Nanobody substitutions against a putative pterin-4-alpha-carbinolamine dehydratase

The target is a putative pterin-4-alpha-carbinolamine dehydratase from Actinomycetes.

Target sequence: MGDSTETDTISAEEFSATADVSEWHPADGTATAVFRTGSFARGVDFVDLIGELADAADHHPDVDLRYPSVTVRLSSHDIGGLSRRDAALARAISDAARSLGVEAETDEG

Starting nanobody, numbered sequentially rather than by an antibody scheme: EVQLVESGGGLVQAGGSLRLFCAASGFTDDINFMAWLRQAPGKRREWVAMIRRRGKTTYADSVKDRFTISRDNAKNTVSLQMNSLKPEDTAIYFCAALEKIKGKLVILEWHWGQGTQVTVSS

Predicted starting complex, target first:
């Protein structure tokens, strides 16, 4: 652990402490959430919305569109881990999902 | 810095209509999403409607087909047309915009105004 305390580098624990990102599961430098879109068409709409958010943030996730769900993975590849960019975009995506009535999978245990 | 000021609230009888307006100062092309939220007495603030930069809209199920969100970039306004109002629609309505904050990192943050009261009497 170096002496770097750059505000854009965060631990998995720090990521999880960020408000309104409880749907996101940080592991191995990546934060992952699964959104239950329920149909491919709703999934396409959600991915389009994610694209607009990502472009606005100048930060882009990996997205996996499936029939019942959309999986989103955030990482700051340039630092090999999570940053405040990941936490901020994760919150924005979660807020957008709520506005569409899209529920995220929760990890019960 | 985006500043949002809501207007158009008031008292209306059930079944009536009201149109809310939101004046945005500092509004730029960097604002991609705008929305209306509401907070009824004793309840959490909830999303009502959202409009994206390219014009796509989404609505809460409870207001679908009764409310219409629109934006007019030339007038720098966002509005919410509320038809067939019910007492359950009584709330403070807030305009919100997603602001792009530039620094060492680009961060997206929602901002909202002070709100405007809508009261629907039965």
């Amino acid at each position: 652990m170096g002496d770097s305390t750059e505000t854009d580098t965060i631990s998995a624990e720090e990521f999880s402490a960020t408000a309104d990102v409880s749907e996101w599961h940080p592991a191995d430098g990546t934060a992952t959430a699964v959104f239950r879109t329920g149909s491919f068409a709703r999934g396409v709409d959600f991915v389009d919305l994610i694209g607009e958010l990502a472009d606005a943030a100048d930060h882009h996730p990996d997205v996996d569109l499936r029939y019942p769900s959309v999986t989103v993975r955030l990482s700051s590849h340039d630092i090999g881990g999570l940053s405040r960019r990941d936490a901020a975009l994760a919150r924005a995506i979660s807020d957008a999902a709520r506005s569409l009535g899209v529920e995220a999978e929760t990890d019960e245990g | 810095e985006v500043q949002l000021v809501e207007s158009g609230g008031g008292l209306v009888q059930a079944g009536g209509s009201l149109r809310l307006f939101c004046a945005a100062s500092g509004f730029t092309d960097d604002i991609n999403f705008m929305a209306w939220l509401r907070q009824a007495p004793g309840k959490r603030r909830e999303w009502v409607a959202m409009i994206r930069r390219r014009g796509k809209t989404t609505y809460a199920d409870s207001v679908k087909d009764r409310f219409t969100i629109s934006r007019d970039n030339a007038k720098n306004t966002v509005s919410l047309q509320m038809n067939s109002l019910k007492p359950e629609d009584t709330a403070i309505y807030f305009c919100a915009a997603l602001e792009k904050i530039k620094g060492k990192l680009v961060i997206l943050e929602w901002h909202w105004g002070q709100g405007t009261q809508v009261t629907v009497s039965s």

All structures and binding outcomes here are computational predictions, and none has been measured.

1. What does R52N+L98G, in the binder's CDR2 and CDR3, do to the starting sequence? Result: The design ranks worse and is dropped. In the parent sequence, Arg52 forms salt bridges with target Asp48 and Glu52 and rests on target Leu49, while Leu98 grazes target Leu53. The variant cannot be placed reliably. Lost charge pairing or a loop loosened by glycine could be responsible.

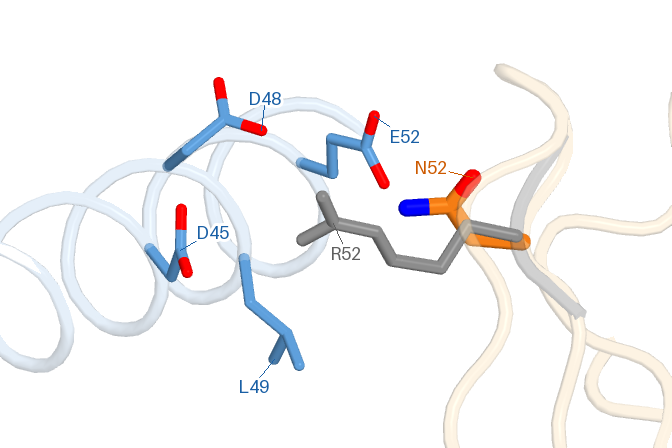
R52N is overlaid on the parent pose near target Asp48, Leu49 and Glu52, with the old side chain gray, the new one orange and target residues blue. Only one of the repeated predictions is pictured each time, with dashes for its possible hydrogen bonds; a bond that most other predictions lack is treated as absent in the text.

2. How does K56L+W110V, also in CDR2 and CDR3, fare? Result: The predicted effect is negative, so the parent sequence stays. Leucine cannot reproduce the salt bridge from binder Lys56 to target Asp48, whereas binder Trp110 only brushes target Asp95. The missing charge is a plausible cost, but there is no dependable model of the new complex.

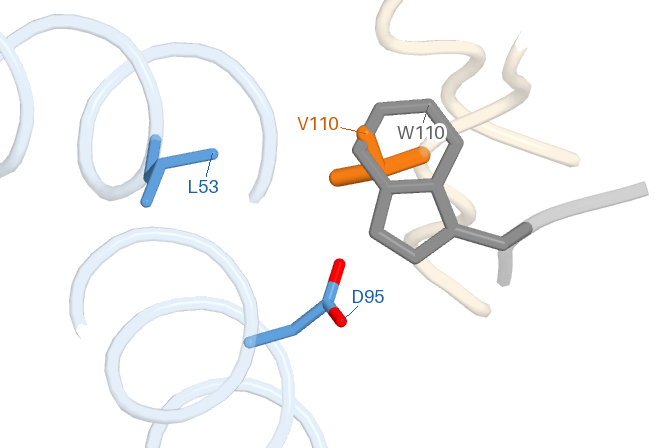
W110V is shown with target Leu53 and Asp95.

3. What happens with F33Y+R52T, in CDR1 and CDR2? Result: This pair ranks worse and is not kept. Binder Phe33 lies against target Leu49, Glu52 and Leu53, where an added hydroxyl may be hard to bury, and threonine gives up the salt bridges of binder Arg52. The new binding mode is uncertain, and neither substitution can be blamed alone.

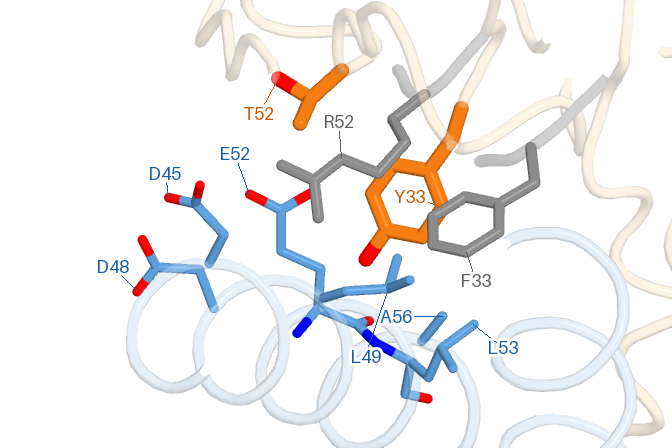
F33Y+R52T appears beside target Asp48, Leu49, Glu52 and Leu53.

4. What is the effect of R54V+L98E+L105Y, across CDR2 and CDR3? Result: It is predicted to be negative, and the parent sequence stands. The design removes the salt bridge from binder Arg54 to target Glu52, puts an acid near hydrophobic target Leu53, and enlarges the side chain that meets target Arg85. Without a trustworthy pose, any of these could explain the decline.

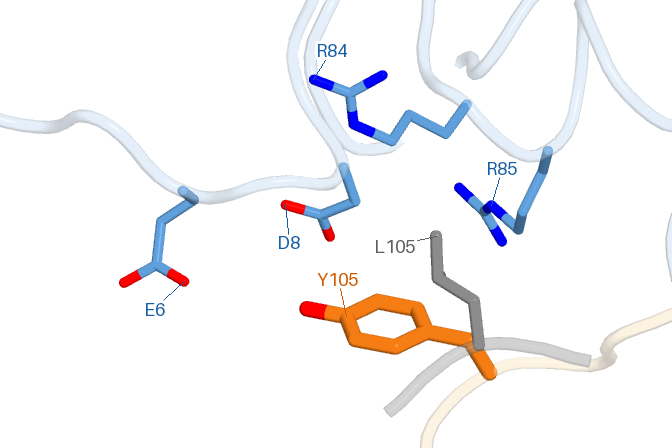
L105Y is overlaid on the parent pose near target Glu6, Arg84 and Arg85.

5. How do the aromatic substitutions F33Y+L108F, in CDR1 and CDR3, compare with the parent sequence? Result: Together they rank worse and are discarded. Binder Phe33 and Leu108 both cover target Leu53, with Leu108 extending over target Ala56 and Ala57. Enlarging both might crowd this helical surface, or the hydroxyl alone might be unwelcome. The variant's placement is too uncertain to tell.

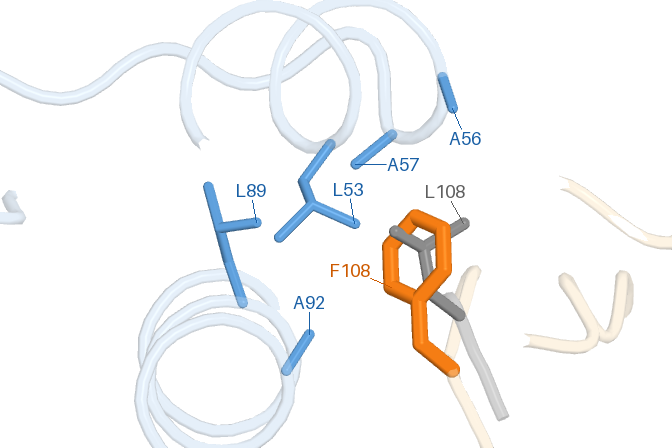
L108F is drawn among target Leu53, Ala56, Ala57 and Ala92.

6. What does K100Q+W110R do within CDR3? Result: The design ranks about the same, and the parent sequence is retained. Gln100 loses the hydrogen bond that lysine makes to the backbone of target Ala56. Arg110 gains one to the backbone of target Asp95 but approaches the like-charged target Arg98. The binder also shifts, its Phe33 leaving target Glu52 and meeting Ala96 and Ser99. These gains and losses may cancel.

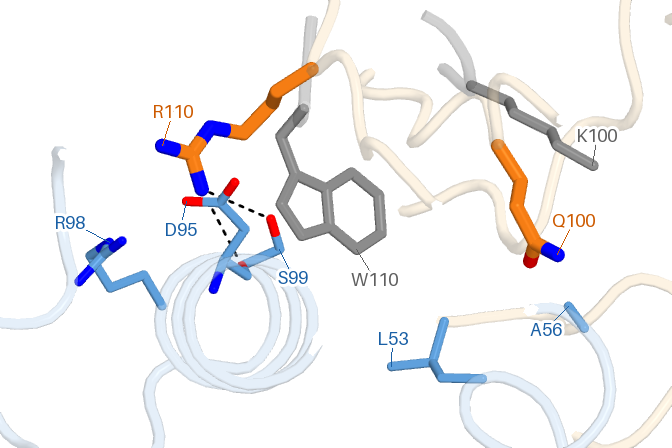
K100Q+W110R is shown near target Ala56, Asp95 and Arg98, with the parent binder overlaid on the new pose.

7. What about L105Y+L108P, in the same loop? Result: It ranks worse and is set aside, with no reliable bound arrangement. Proline restricts the backbone and has less reach than binder Leu108, so it may disturb the loop or uncover target Leu53, Ala56 and Ala57. The tyrosine's share of the effect is unknown.

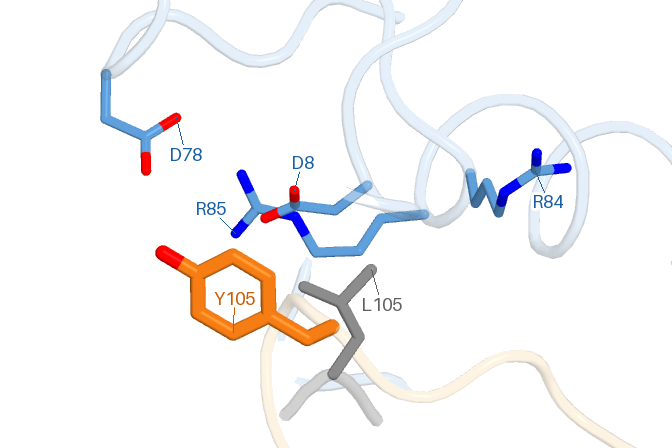
L105Y is superimposed on the parent pose beside target Arg84 and Arg85.

8. How does N32L+T58Y, in CDR1 and CDR2, affect the ranking? Result: The design ranks better and becomes the parent sequence. Where binder Asn32 only skims target Glu52 and Ala56, leucine settles against Ala56, a nonpolar match for its methyl group. Tyr58 keeps threonine's contact with target Leu100, and binder Trp110 gains a hydrogen bond to target Asp95. Fuller hydrophobic coverage probably helps, though the credit cannot be divided.

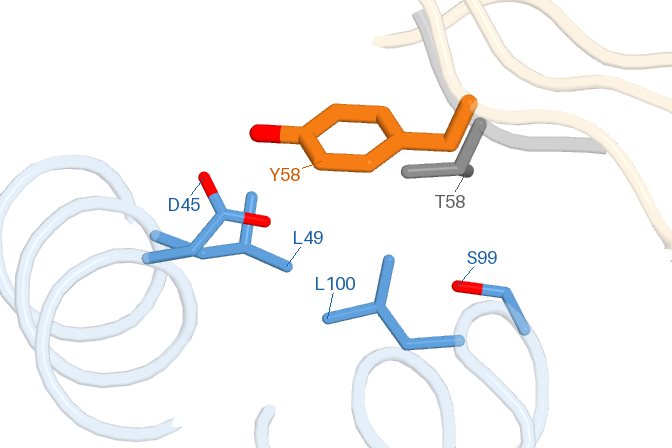
T58Y is shown with target Asp45, Leu49, Ser99 and Leu100.

9. What follows from L105Y+L108F in CDR3 of this new parent? Result: The predicted effect is positive, and both substitutions are carried forward. Leu105 has no stable contact in this parent, whereas Tyr105 lies against target Arg84, Arg85 and Ala88. Phe108 keeps leucine's contacts with target Leu53, Ala56 and Ala57 and adds Ala92, while binder Tyr58 reaches target Asp45. The small alanines seem to leave room for rings. Both substitutions appeared in worse-ranked designs, so their partners or the background evidently matter.

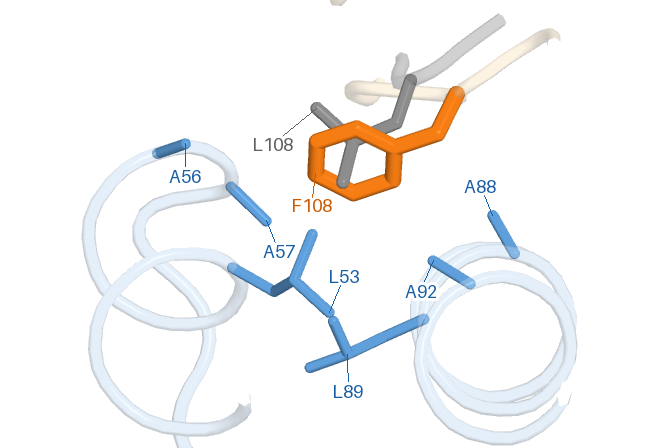
L108F appears with target Leu53, Ala56, Ala57 and Ala92.

10. Where does F33I+Y105Q+V106E, in CDR1 and CDR3, rank? Result: Far worse, leaving the parent sequence in place. The binder loses the ring over target Leu49, Glu52 and Leu53 and the ring against target Arg84, Arg85 and Ala88. An acid also replaces the valine on target Ala57. No convincing pose emerges, so lost nonpolar packing is only a likely explanation.

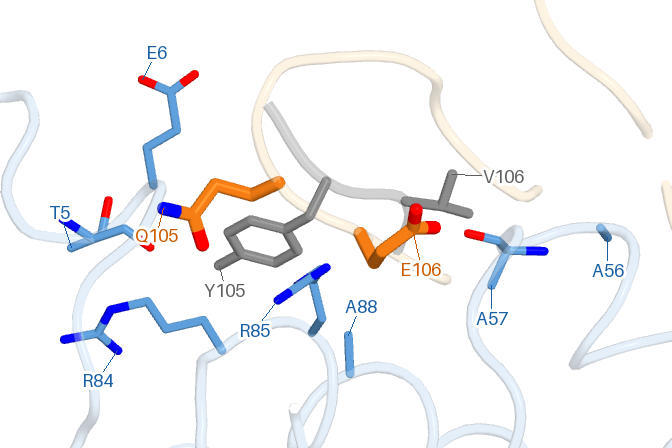
Y105Q+V106E is overlaid on the parent pose near target Ala57, Arg84, Arg85 and Ala88.

11. What comes of L32R+F33Y+Y58F, in CDR1 and CDR2? Result: The predicted effect is strongly negative, and the design is dropped. A charged side chain replaces the leucine on target Ala56, binder position 33 gains a hydroxyl, and the ring against target Asp45, Leu49 and Leu100 loses one. Polarity may now be misplaced, although the complex cannot be modelled with confidence.

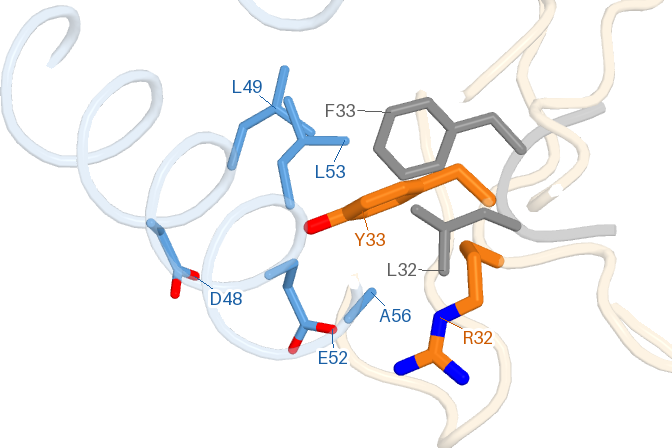
L32R+F33Y is drawn beside target Leu49, Glu52, Leu53 and Ala56.

12. What does R52T do on its own in CDR2? Result: It ranks better and joins the parent sequence. Arginine's salt bridges to target Asp48 and Glu52 give way to a short side chain that touches and hydrogen-bonds to Glu52. Binder Lys56 now lies against target Asp45, and binder Tyr58 hydrogen-bonds to that residue's backbone. The compact threonine may let its neighbours fit more closely. This suggests that design 3 suffered from F33Y or from its different background.

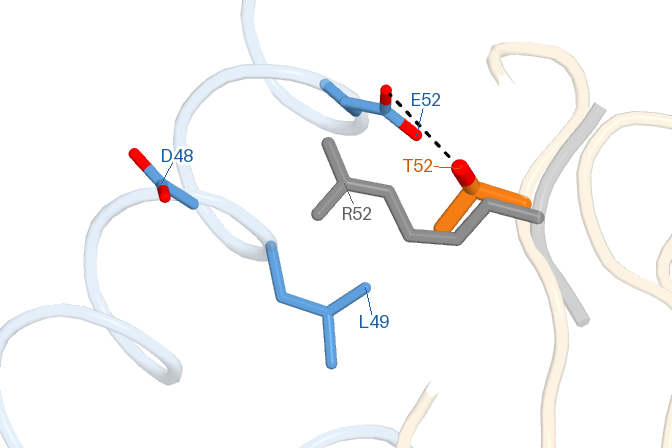
R52T is shown with target Asp48, Leu49 and Glu52.

13. How does K56R+T57I+W110L, across CDR2 and CDR3, perform? Result: The predicted effect is positive, making this the parent sequence. Arg56 keeps lysine's salt bridge to target Asp48 but not the one to Asp45, and binder position 57 has no lasting contact before or after. Leu110 sits against target Asp95, which tryptophan only grazes in the parent. Binder Phe33 trades target Leu49, Glu52 and Leu53 for Ala96 and Ser99, and framework Trp47 reaches target Arg42. The benefit may come from this wider repacking.

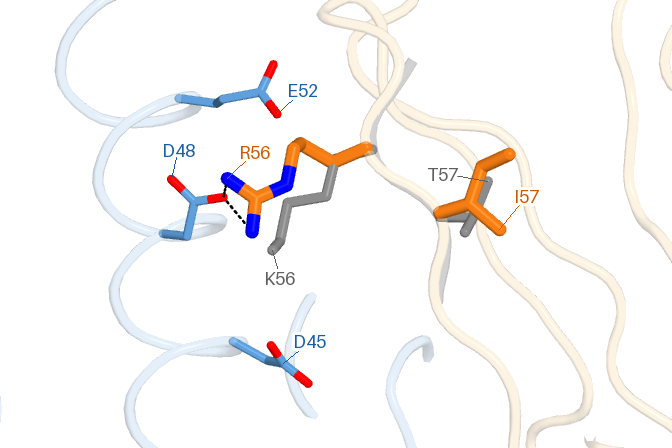
K56R+T57I appears with target Asp45, Asp48 and Glu52.

14. What does the charge reversal K104D do in CDR3? Result: The ranking is essentially unchanged, and the substitution is not adopted. Lysine only brushes target Glu6, and aspartate touches target Asp3 and Thr5 just as lightly. Charge seems to matter little at this loosely engaged position.

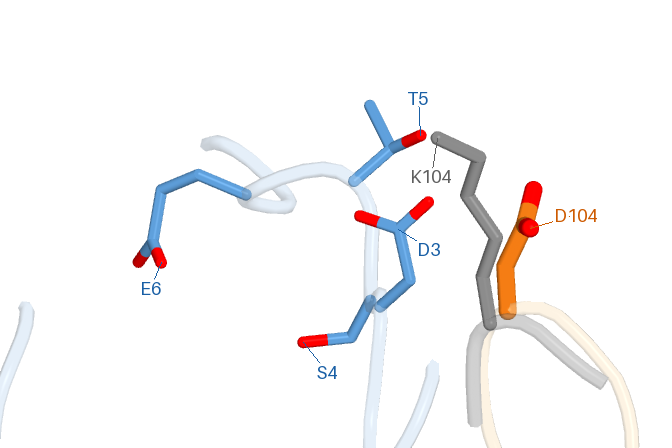
K104D is drawn near target Asp3, Thr5 and Glu6.

15. How does K100V+F108L, also in CDR3, compare? Result: It ranks far worse, so the parent sequence stays. Val100 still touches target Ala56 but cannot make lysine's hydrogen bond to its backbone. Leu108 keeps target Ala92 and picks up Leu53 while losing Ala56 and Ala57. Binder Phe33 also leaves target Ala96 and Ser99, and binder Trp47 leaves target Arg42, suggesting that the disturbance spreads beyond CDR3.

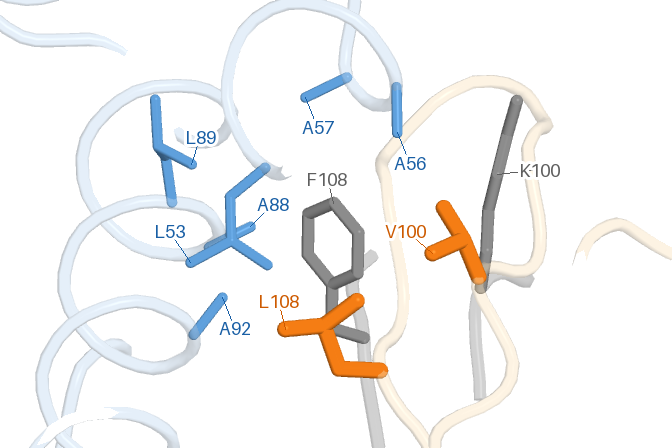
K100V+F108L is shown with target Leu53, Ala56, Ala57 and Ala92.

16. What happens with F33I+T52Y, in CDR1 and CDR2? Result: A large negative effect is predicted, and neither substitution is kept. Ile33 loses the ring's contacts with target Ala96 and Ser99 and scarcely reaches Leu49. Tyr52 lies on target Leu49 and Glu52 without threonine's hydrogen bond. Despite some new packing elsewhere, binder Trp47 loses target Arg42 and Gly101, and binder Met50 loses target Ser99. Moving bulk between these positions may unseat that side of the interface.

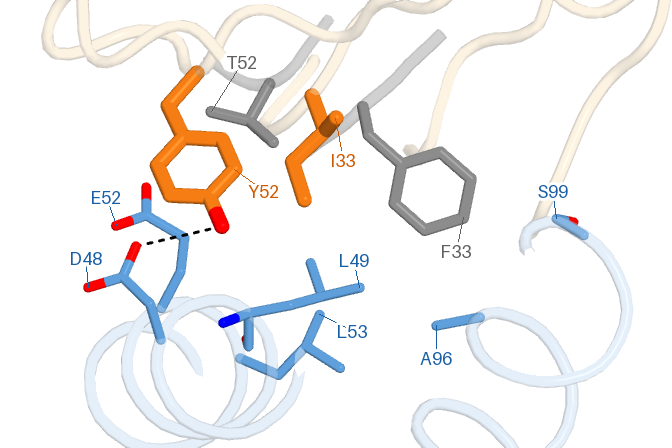
F33I+T52Y appears among target Leu49, Glu52, Ala96 and Ser99.

17. What is the effect of Y105V+F108L in CDR3? Result: The design ranks far worse and is discarded. Val105 retains only target Glu6, giving up Arg84, Arg85 and Ala88, and Leu108 again meets target Leu53 and Ala92 but misses Ala56 and Ala57. The smaller side chains apparently cannot span this surface. Designs 15 and 17 both cast suspicion on F108L, though neither isolates it.

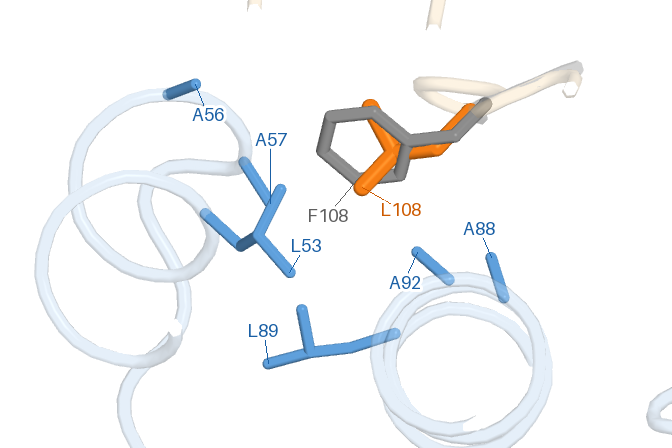
F108L is drawn with target Leu53, Ala56, Ala57 and Ala92.

18. How does K100W+V106Y, in the same loop, fare? Result: It ranks worse, and the parent sequence holds. Trp100 covers target Ala56 and Ala57 but lacks lysine's hydrogen bond. Tyr106 keeps valine's contact with target Ala57 and adds Glu6 and Arg85. Meanwhile binder Tyr105 loses target Arg85, and binder Phe108 trades target Ala56 for Leu89. The added rings may be competing with those already there.

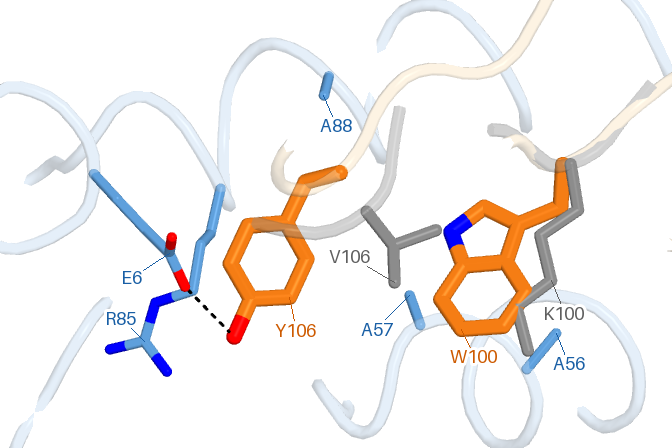
K100W+V106Y is shown beside target Glu6, Ala56, Ala57 and Arg85.

The best overall is design 13, which carries N32L+R52T+K56R+T57I+T58Y+L105Y+L108F+W110L. It ranks far better than the starting nanobody, and its interface is predicted with confidence.

Final sequence: EVQLVESGGGLVQAGGSLRLFCAASGFTDDILFMAWLRQAPGKRREWVAMITRRGRIYYADSVKDRFTISRDNAKNTVSLQMNSLKPEDTAIYFCAALEKIKGKYVIFELHWGQGTQVTVSS

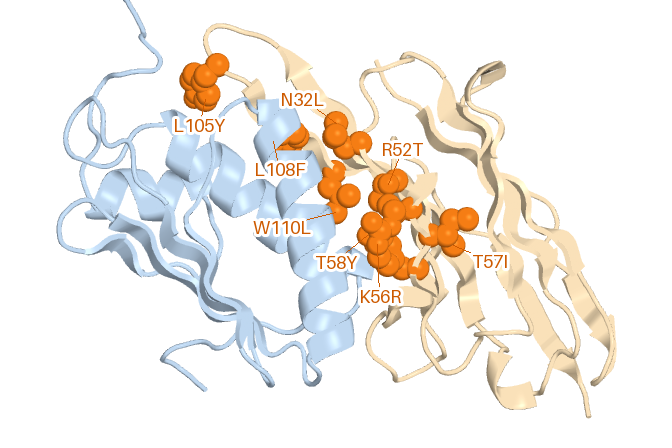
The whole final complex shows the target in pale blue and the binder in pale orange, with side chains that differ from the start as orange spheres.

What does this target want from a binder? The predictions favor nonpolar coverage of its leucine- and alanine-rich helical surface. Binder Leu32 covers target Leu53 and Ala56, binder Val106 meets Ala57, and binder Phe108 spans Ala56, Ala57 and Ala92. Rings are also favored at binder position 33, where phenylalanine meets target Ala96 and Ser99, and at 105, where tyrosine lies along target Arg84, Arg85 and Ala88. Binder Trp47, Met50 and Tyr58 gather around target Leu100, although the first two were never varied.

Along the target's acidic stretch, the models favor a mix of positive charge and compact hydrogen bonding. Binder Arg54 and Arg56 pair with target Asp55 and Asp48 respectively, and binder Thr52 bonds to target Glu52, the only improvement traced to a single substitution. Farther along, binder Lys100 donates a hydrogen bond to the backbone of target Ala56.

The predictions disfavor designs that replace binder Phe33 or Leu98, remove the charge at 54 or 56, shrink the rings at 105 and 108, or add rings at both 100 and 106. Each of these warnings comes from combined substitutions, so it is firmer for the combination than for any one position.